# Editing an antibody Fv against a DbpA RNA-binding domain

An arginine sits on a loop of the target, with lysines nearby and a helix bearing isoleucines and a valine just after it. This mix of positive charge and hydrophobic surface belongs to a DbpA RNA binding domain-containing protein from Eubacteriales, of which the sequence here may be a single domain. All the structures and outcomes that follow are predicted by a model, and none has been measured.

Target: MHSEVTRIYLNAGKKKKIRIIDIVGTFSNIKGINNEDIGVIEVHDLYSYVDVLNYKGEKFLKDYNQINIKKKLVKVRRDNKI

Starting Fv: VH: QVQLVQSGAEVKKPGSSVKVSCKASGGSSKKNFMSWVRQAPGQGLEWMGWILLNGRVTNYAQKFQGRVIITADESSNTAYMELNSLKSEDTAVYYCAKLILFYDSDSPGSFIGLANIWGQGTMVTVSS VL: DIVLTQTPLSLPVSLGDQASISCRSSQSLLDDDGTTYLHWYLQKPGQSPKLLIYKVSERFSGVPDRFSGSGSGTDFTLKISRVEAEDLGVYFCSQDVNDDSYTFGAGTKLELK

Numbering runs sequentially along each chain and follows no antibody scheme. Binder residues are marked VH or VL, and the rest are the target's. Each mutant is made from, and compared with, the best design so far, called the working design.

## VH V57E and VL Y102R

The first mutant changes V to E at position 57 of VH and Y to R at position 102 of VL. The valine, in CDR-H2, grazes target I20, V24, I38, G39 and I41, while the tyrosine skims I21.

Predicted affinity falls, and the starting Fv stays. VH E57 hydrogen-bonds to the backbone of I41, but VH W50 loses its packing on I21 and VH N59 on I20. Both edits bring charge near hydrophobic residues, so either could be responsible.

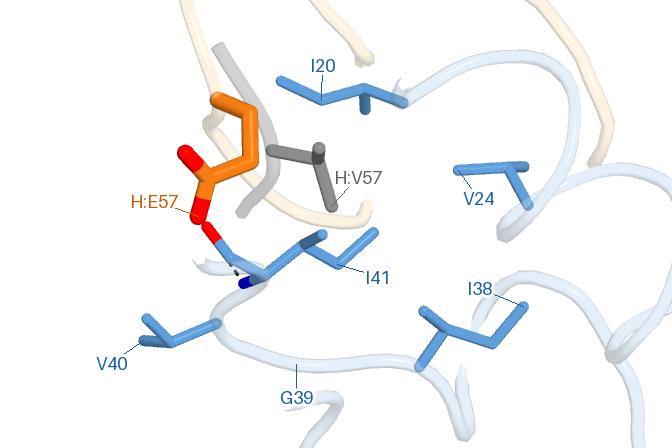
VH V57E near target I20, V24 and I38 to I41, with the old side chain gray, the new one orange and target residues blue. Dashes in these pictures mark polar contacts in a single prediction; the description keeps to bonds found in a majority of the models.

## VL D31W and V97D

In VL, D goes to W at position 31 and V to D at position 97. The aspartate, in CDR-L1, forms salt bridges with target K70 and K72, and both old residues rest against K17.

The pair lowers predicted affinity and is dropped. VL W31 lies on K17, R19 and K70, while VL D97 only brushes R19. Bulk may be a poor substitute for negative charge among these lysines, though the edits cannot be separated.

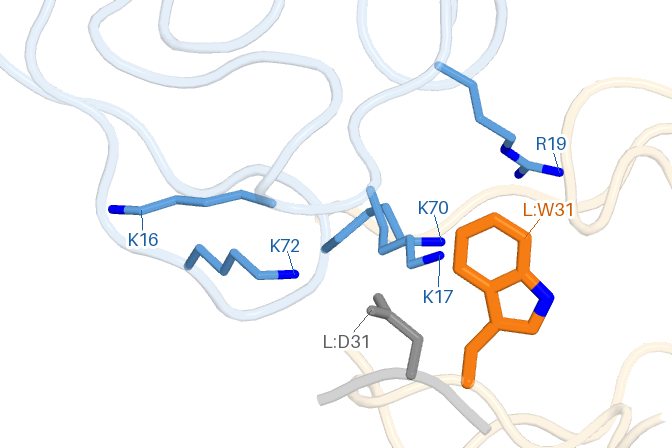
VL D31W among target K16, K17, R19, K70 and K72.

## VH G113R and VL D33E

Here the edits are G to R at position 113 of VH and D to E at position 33 of VL. The glycine, in CDR-H3, has no lasting target contact, and the aspartate lies against K70 and K71.

Predicted affinity falls, so neither is kept. VH R113 reaches I21 but also brings its positive charge close to R19, making repulsion a plausible cause. The longer VL E33 shifts to K71 and K72, which may matter too.

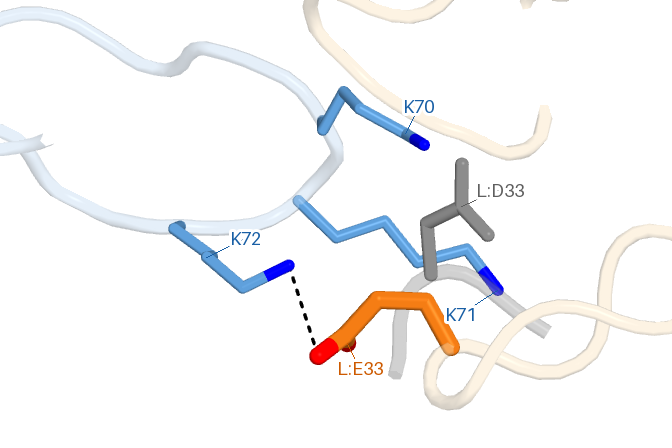
VL D33E beside target K70, K71 and K72.

## VL L30Y and Y37K

This mutant takes L to Y at position 30 and Y to K at position 37 of VL. The leucine just reaches target K17. The tyrosine packs against R19 and K70 and hydrogen-bonds to the latter.

Predicted affinity holds about level, and the working design stands. VL Y30 makes no stable contact, and VL K37 sits near the like charges of R19 and K70. New salt bridges from VL D31 to K17 and VL D32 to K72 may offset that, although VL D31 lets go of K72.

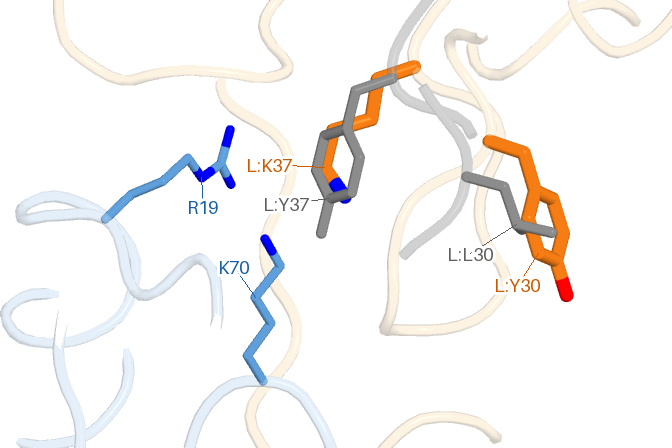
VL Y37K and L30Y, shown with target R19 and K70.

## VH F33I and G113A

In VH, F becomes I at position 33 and G becomes A at position 113. The phenylalanine, in CDR-H1, packs on I21 and V24 of the target helix, whereas the glycine holds no contact.

Predicted affinity rises, and this becomes the working design. VH I33 lightly touches V24 and N35, and VH A113 grazes I21. Elsewhere, VH P108 gains packing on N68 and VH F111 on N29. The edits may let CDR-H3 settle more closely on the target, but neither can be credited alone.

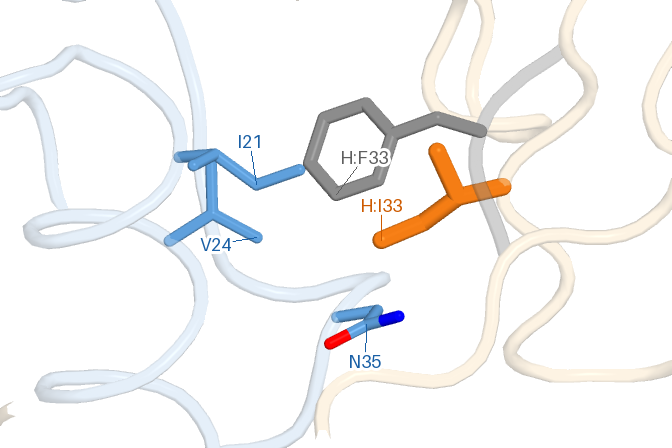
VH F33I facing target I21, V24 and N35.

## VH V57I and VL V97A

The next edits are V to I at position 57 of VH and V to A at position 97 of VL. The VH valine now leans on target I41, and the VL valine skims R19 and K70.

The mutant is set aside, as predicted affinity falls. VH I57 still packs on I41, and VL A97 brushes only R19. The recently gained packing on N68 and N29 disappears, so even conservative edits may shift the fit of other loops.

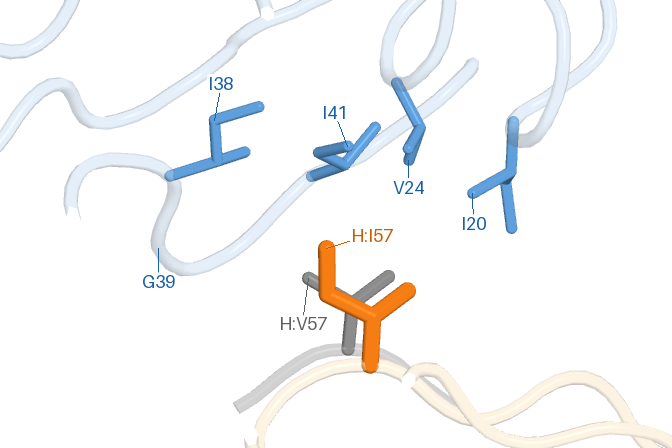
VH V57I with target I20, V24, I38, G39 and I41.

## VL V97W

A single edit changes V to W at position 97 of VL, where the CDR-L3 valine has only glancing contact with target R19 and K70.

There is little change in predicted affinity, and valine stays. The tryptophan lies against K17 without altering other contacts, which suggests room for a large ring but little reward for it.

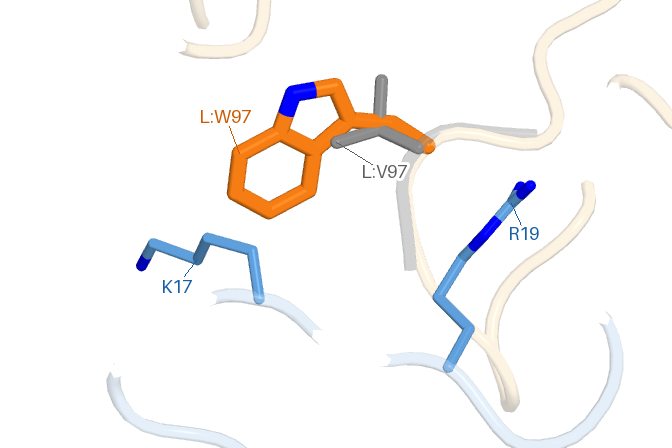
VL V97W next to target K17 and R19.

## VH P108E and F111R

In CDR-H3, P goes to E at position 108 and F to R at position 111. The proline packs on target N68 and makes a backbone hydrogen bond with K71. The phenylalanine covers G25, T26 and N29, while its backbone bonds to R19.

Predicted affinity falls and both edits are discarded. VH E108 hardly reaches K70 and K71. VH R111 keeps the R19 bond and adds one to the G25 backbone, but no longer covers T26 or N29. Arginine may fit this helix face less well than a flat ring, though the proline's removal could contribute.

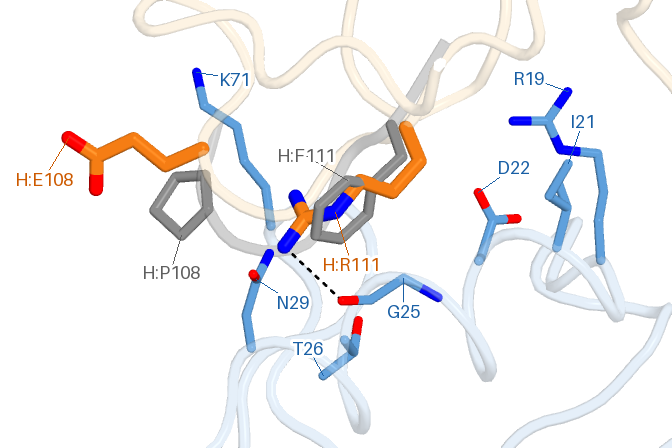
VH F111R and P108E with target R19, I21, D22, G25, T26, N29 and K71.

## VH P108L and G109I

This mutant changes P to L at position 108 and G to I at position 109 of VH. The proline contacts target N68 and K71, and the glycine pairs backbone to backbone with K70.

Predicted affinity is essentially unchanged, as is the working design. VH I109 preserves the K70 bond, but VH L108 loses steady contact and VH F111 leaves N29. The contacts do not explain why this costs so little.

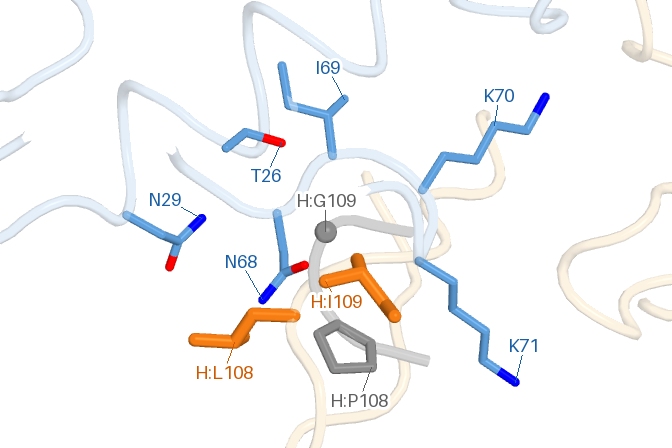
VH G109I and P108L near target T26, N29 and N68 to K71.

## VH L52N

The only edit is L to N at position 52 of VH. This CDR-H2 leucine rests on target N35 and I38.

Predicted affinity falls, so leucine is retained. The asparagine hydrogen-bonds to N35 but gives up the packing. A polar group must shed water to make such a bond, which probably leaves it worth less than the hydrophobic contact it replaces.

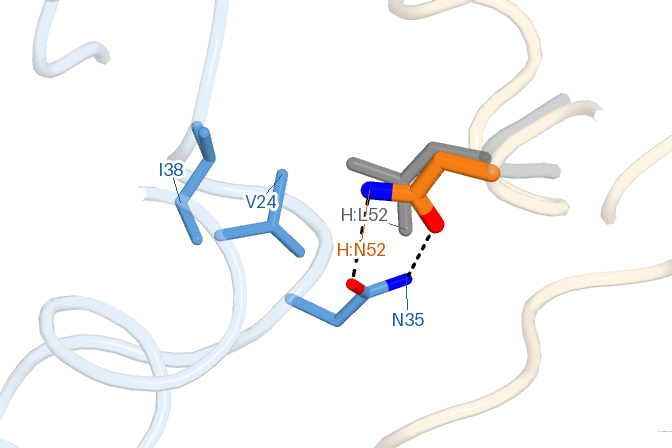
VH L52N beside target V24, N35 and I38.

## VH I33K

At position 33 of VH, I changes to K. The isoleucine makes only light contact with target V24 and N35.

Predicted affinity falls sharply, and the edit is rejected. The lysine merely skims N35, and VH F111 loses N29. So small a change in contacts hardly accounts for the drop. A likelier cause is an unpaired charge in a largely hydrophobic part of the interface.

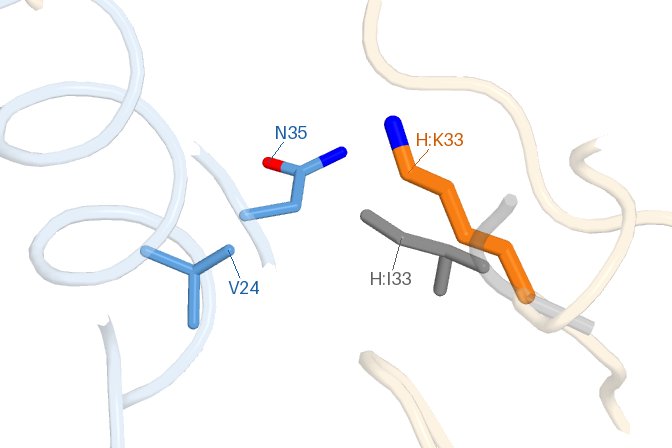
VH I33K opposite target V24 and N35.

## VL D96S

In CDR-L3, D becomes S at position 96. The aspartate holds target R19 through both a salt bridge and a backbone hydrogen bond.

Predicted affinity rises, and the serine joins the working design. The salt bridge is gone, but the backbone bond survives. VL Y37 now hydrogen-bonds to R19, VL D32 pairs with K70, and the VH F111 backbone bonds to D22. A small neutral residue may allow better bonding around the arginine while avoiding the cost of stripping water from a carboxylate.

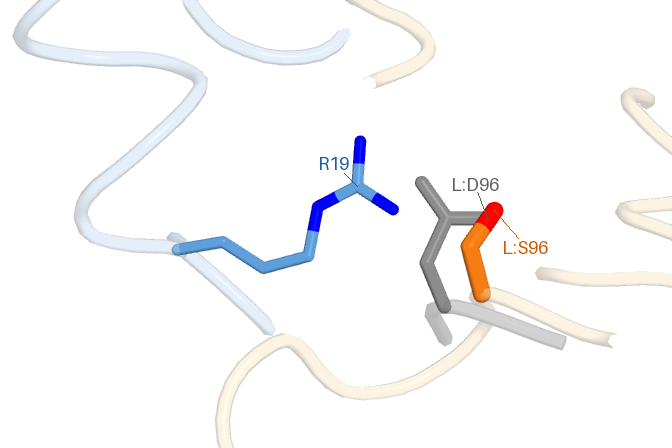
VL D96S beside target R19.

## VH L52N and VL V97W

This mutant combines L to N at position 52 of VH with V to W at position 97 of VL. The leucine now packs on target N35, and the valine's backbone bonds to R19.

Together they lower predicted affinity and are not adopted. VH N52 bonds to the I38 backbone, VL W97 lies on K17, and VH K31 loses its backbone bond to N35. The earlier single edits point to the asparagine as the likelier cause.

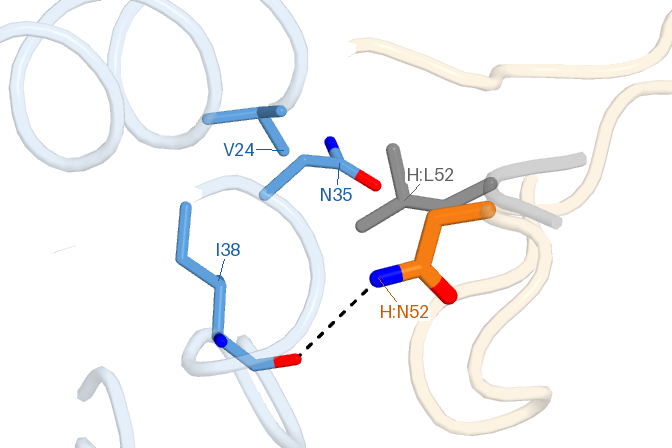
VH L52N with target V24, N35 and I38.

## VH G109Q and VL D99E

The edits are G to Q at position 109 of VH and D to E at position 99 of VL. The glycine bonds to the target K70 backbone. The aspartate lies against R19 and hydrogen-bonds to the backbone of I20 and I21.

Predicted affinity falls, leaving the working design in place. Both new residues keep those bonds, and VH Q109 adds packing on N68 and K70. However, VH P108 loses N68 and K71, and VH F111 loses its D22 bond. CDR-H3 may be displaced, though the glutamate's share is unknown.

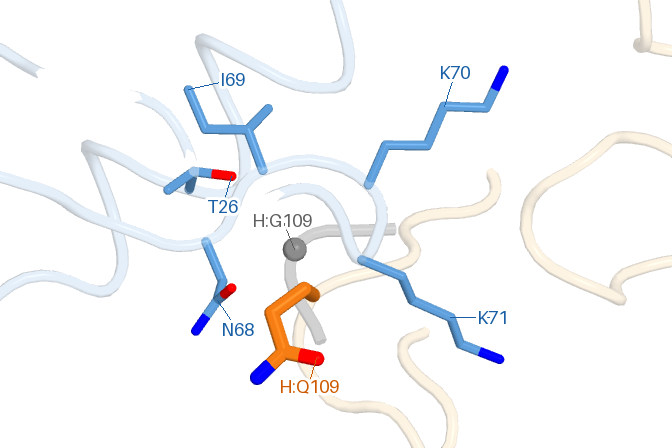
VH G109Q near target T26 and N68 to K71.

## VH K31N and I33F

In CDR-H1, K goes to N at position 31 and I returns to F at position 33. The lysine packs on target N35 and bonds to it through the backbone, while the isoleucine grazes I21, V24 and N35.

Predicted affinity barely moves, so the working design is kept. VH N31 retains the backbone bond, and VH F33 packs on I21 and V24 as VH A113 loses its packing on I21. Either hydrophobic residue seems acceptable at position 33, with the ring and the alanine perhaps competing for I21.

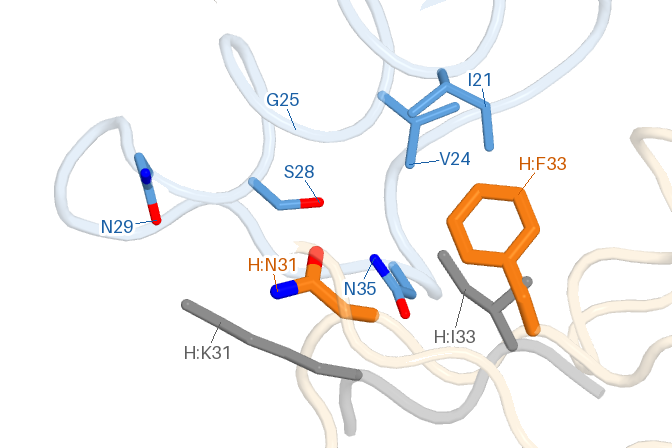
VH K31N and I33F with target I21, V24, G25, S28, N29 and N35.

## VH G109S

This mutant changes G to S at position 109 of VH, where the glycine's contact is its backbone bond with target K70.

Predicted affinity falls, and glycine remains. The serine keeps that bond, packs on N68 and I69, and bonds to the K71 backbone. Yet VH P108 and F111 lose the same contacts as they did with glutamine here. A polar side chain may unsettle the loop, but glycine does not appear indispensable, since isoleucine was tolerated alongside VH L108.

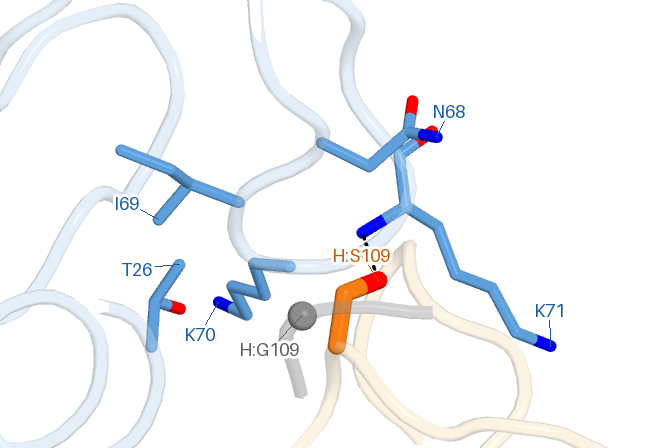
VH G109S near target T26 and N68 to K71.

## VL D32P and D33Q

In CDR-L1, D becomes P at position 32 and D becomes Q at position 33. The first aspartate forms salt bridges with target K70 and K72, and the second lies against K70 and K71.

A steep fall in predicted affinity rules the pair out. VL P32 packs on K17 and VL Q33 contacts K71, but the position 32 salt bridges vanish, as does the one from VL D31 to K17. Removing negative charge opposite the lysines is the likely cause, and proline may also distort the loop.

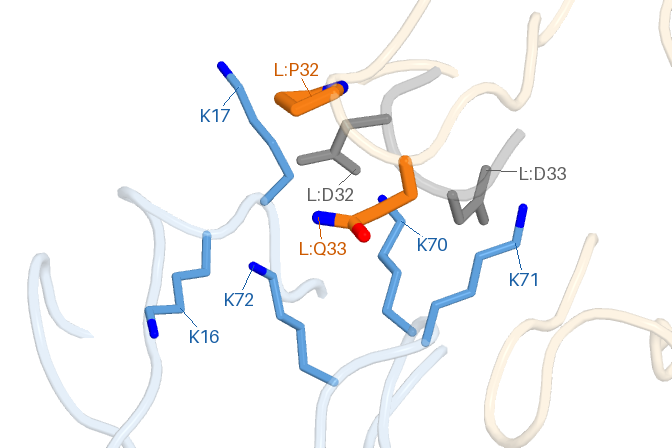
VL D33Q and D32P among target K16, K17, K70, K71 and K72.

## The resulting design

The best design carries VH F33I, VH G113A and VL D96S. Its predicted affinity is far above that of the starting Fv, and the modelled interface is moderately confident.

Final Fv: VH: QVQLVQSGAEVKKPGSSVKVSCKASGGSSKKNIMSWVRQAPGQGLEWMGWILLNGRVTNYAQKFQGRVIITADESSNTAYMELNSLKSEDTAVYYCAKLILFYDSDSPGSFIALANIWGQGTMVTVSS VL: DIVLTQTPLSLPVSLGDQASISCRSSQSLLDDDGTTYLHWYLQKPGQSPKLLIYKVSERFSGVPDRFSGSGSGTDFTLKISRVEAEDLGVYFCSQSVNDDSYTFGAGTKLELK

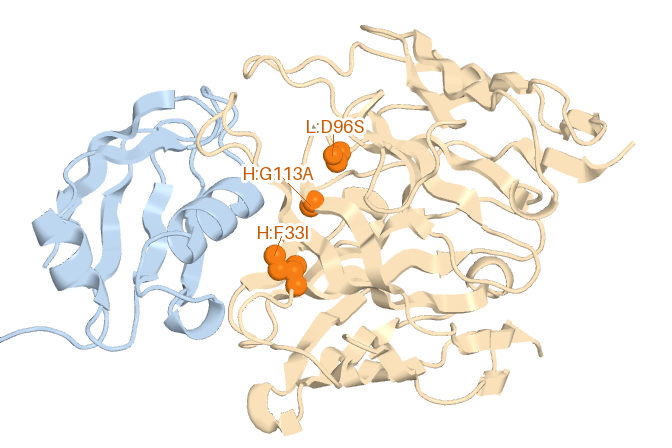
The whole final complex, with the target pale blue, the binder pale orange and the side chains that differ from the start as orange spheres.

## What this target wants from a binder

The predictions favor negative charge opposite target K17, K70 and K72, supplied by VL D31 and D32, with VL D33 alongside K71. At R19 they favor hydrogen bonds from VL Y37 and nearby backbone, with a small neutral serine at VL 96 preferred to a salt-bridging aspartate. VL D99 complements this by bonding to the backbone of I20 and I21.

Along the helix and beside N35, the predictions favor hydrophobic side chains: VH W50, L52, L101 and F111, isoleucine or phenylalanine at VH 33, and probably a small alanine at VH 113. Backbone bonds secure the edges, from VH P108 and G109 to K71 and K70, and from VH N54 to the main chain of N35 and I38.

The predictions argue most strongly against lysine at VH 33 and against replacing VL D32 and D33 together with proline and glutamine. They also disfavor asparagine at VH 52 and polar side chains at VH 109, where new contacts come at the expense of existing ones.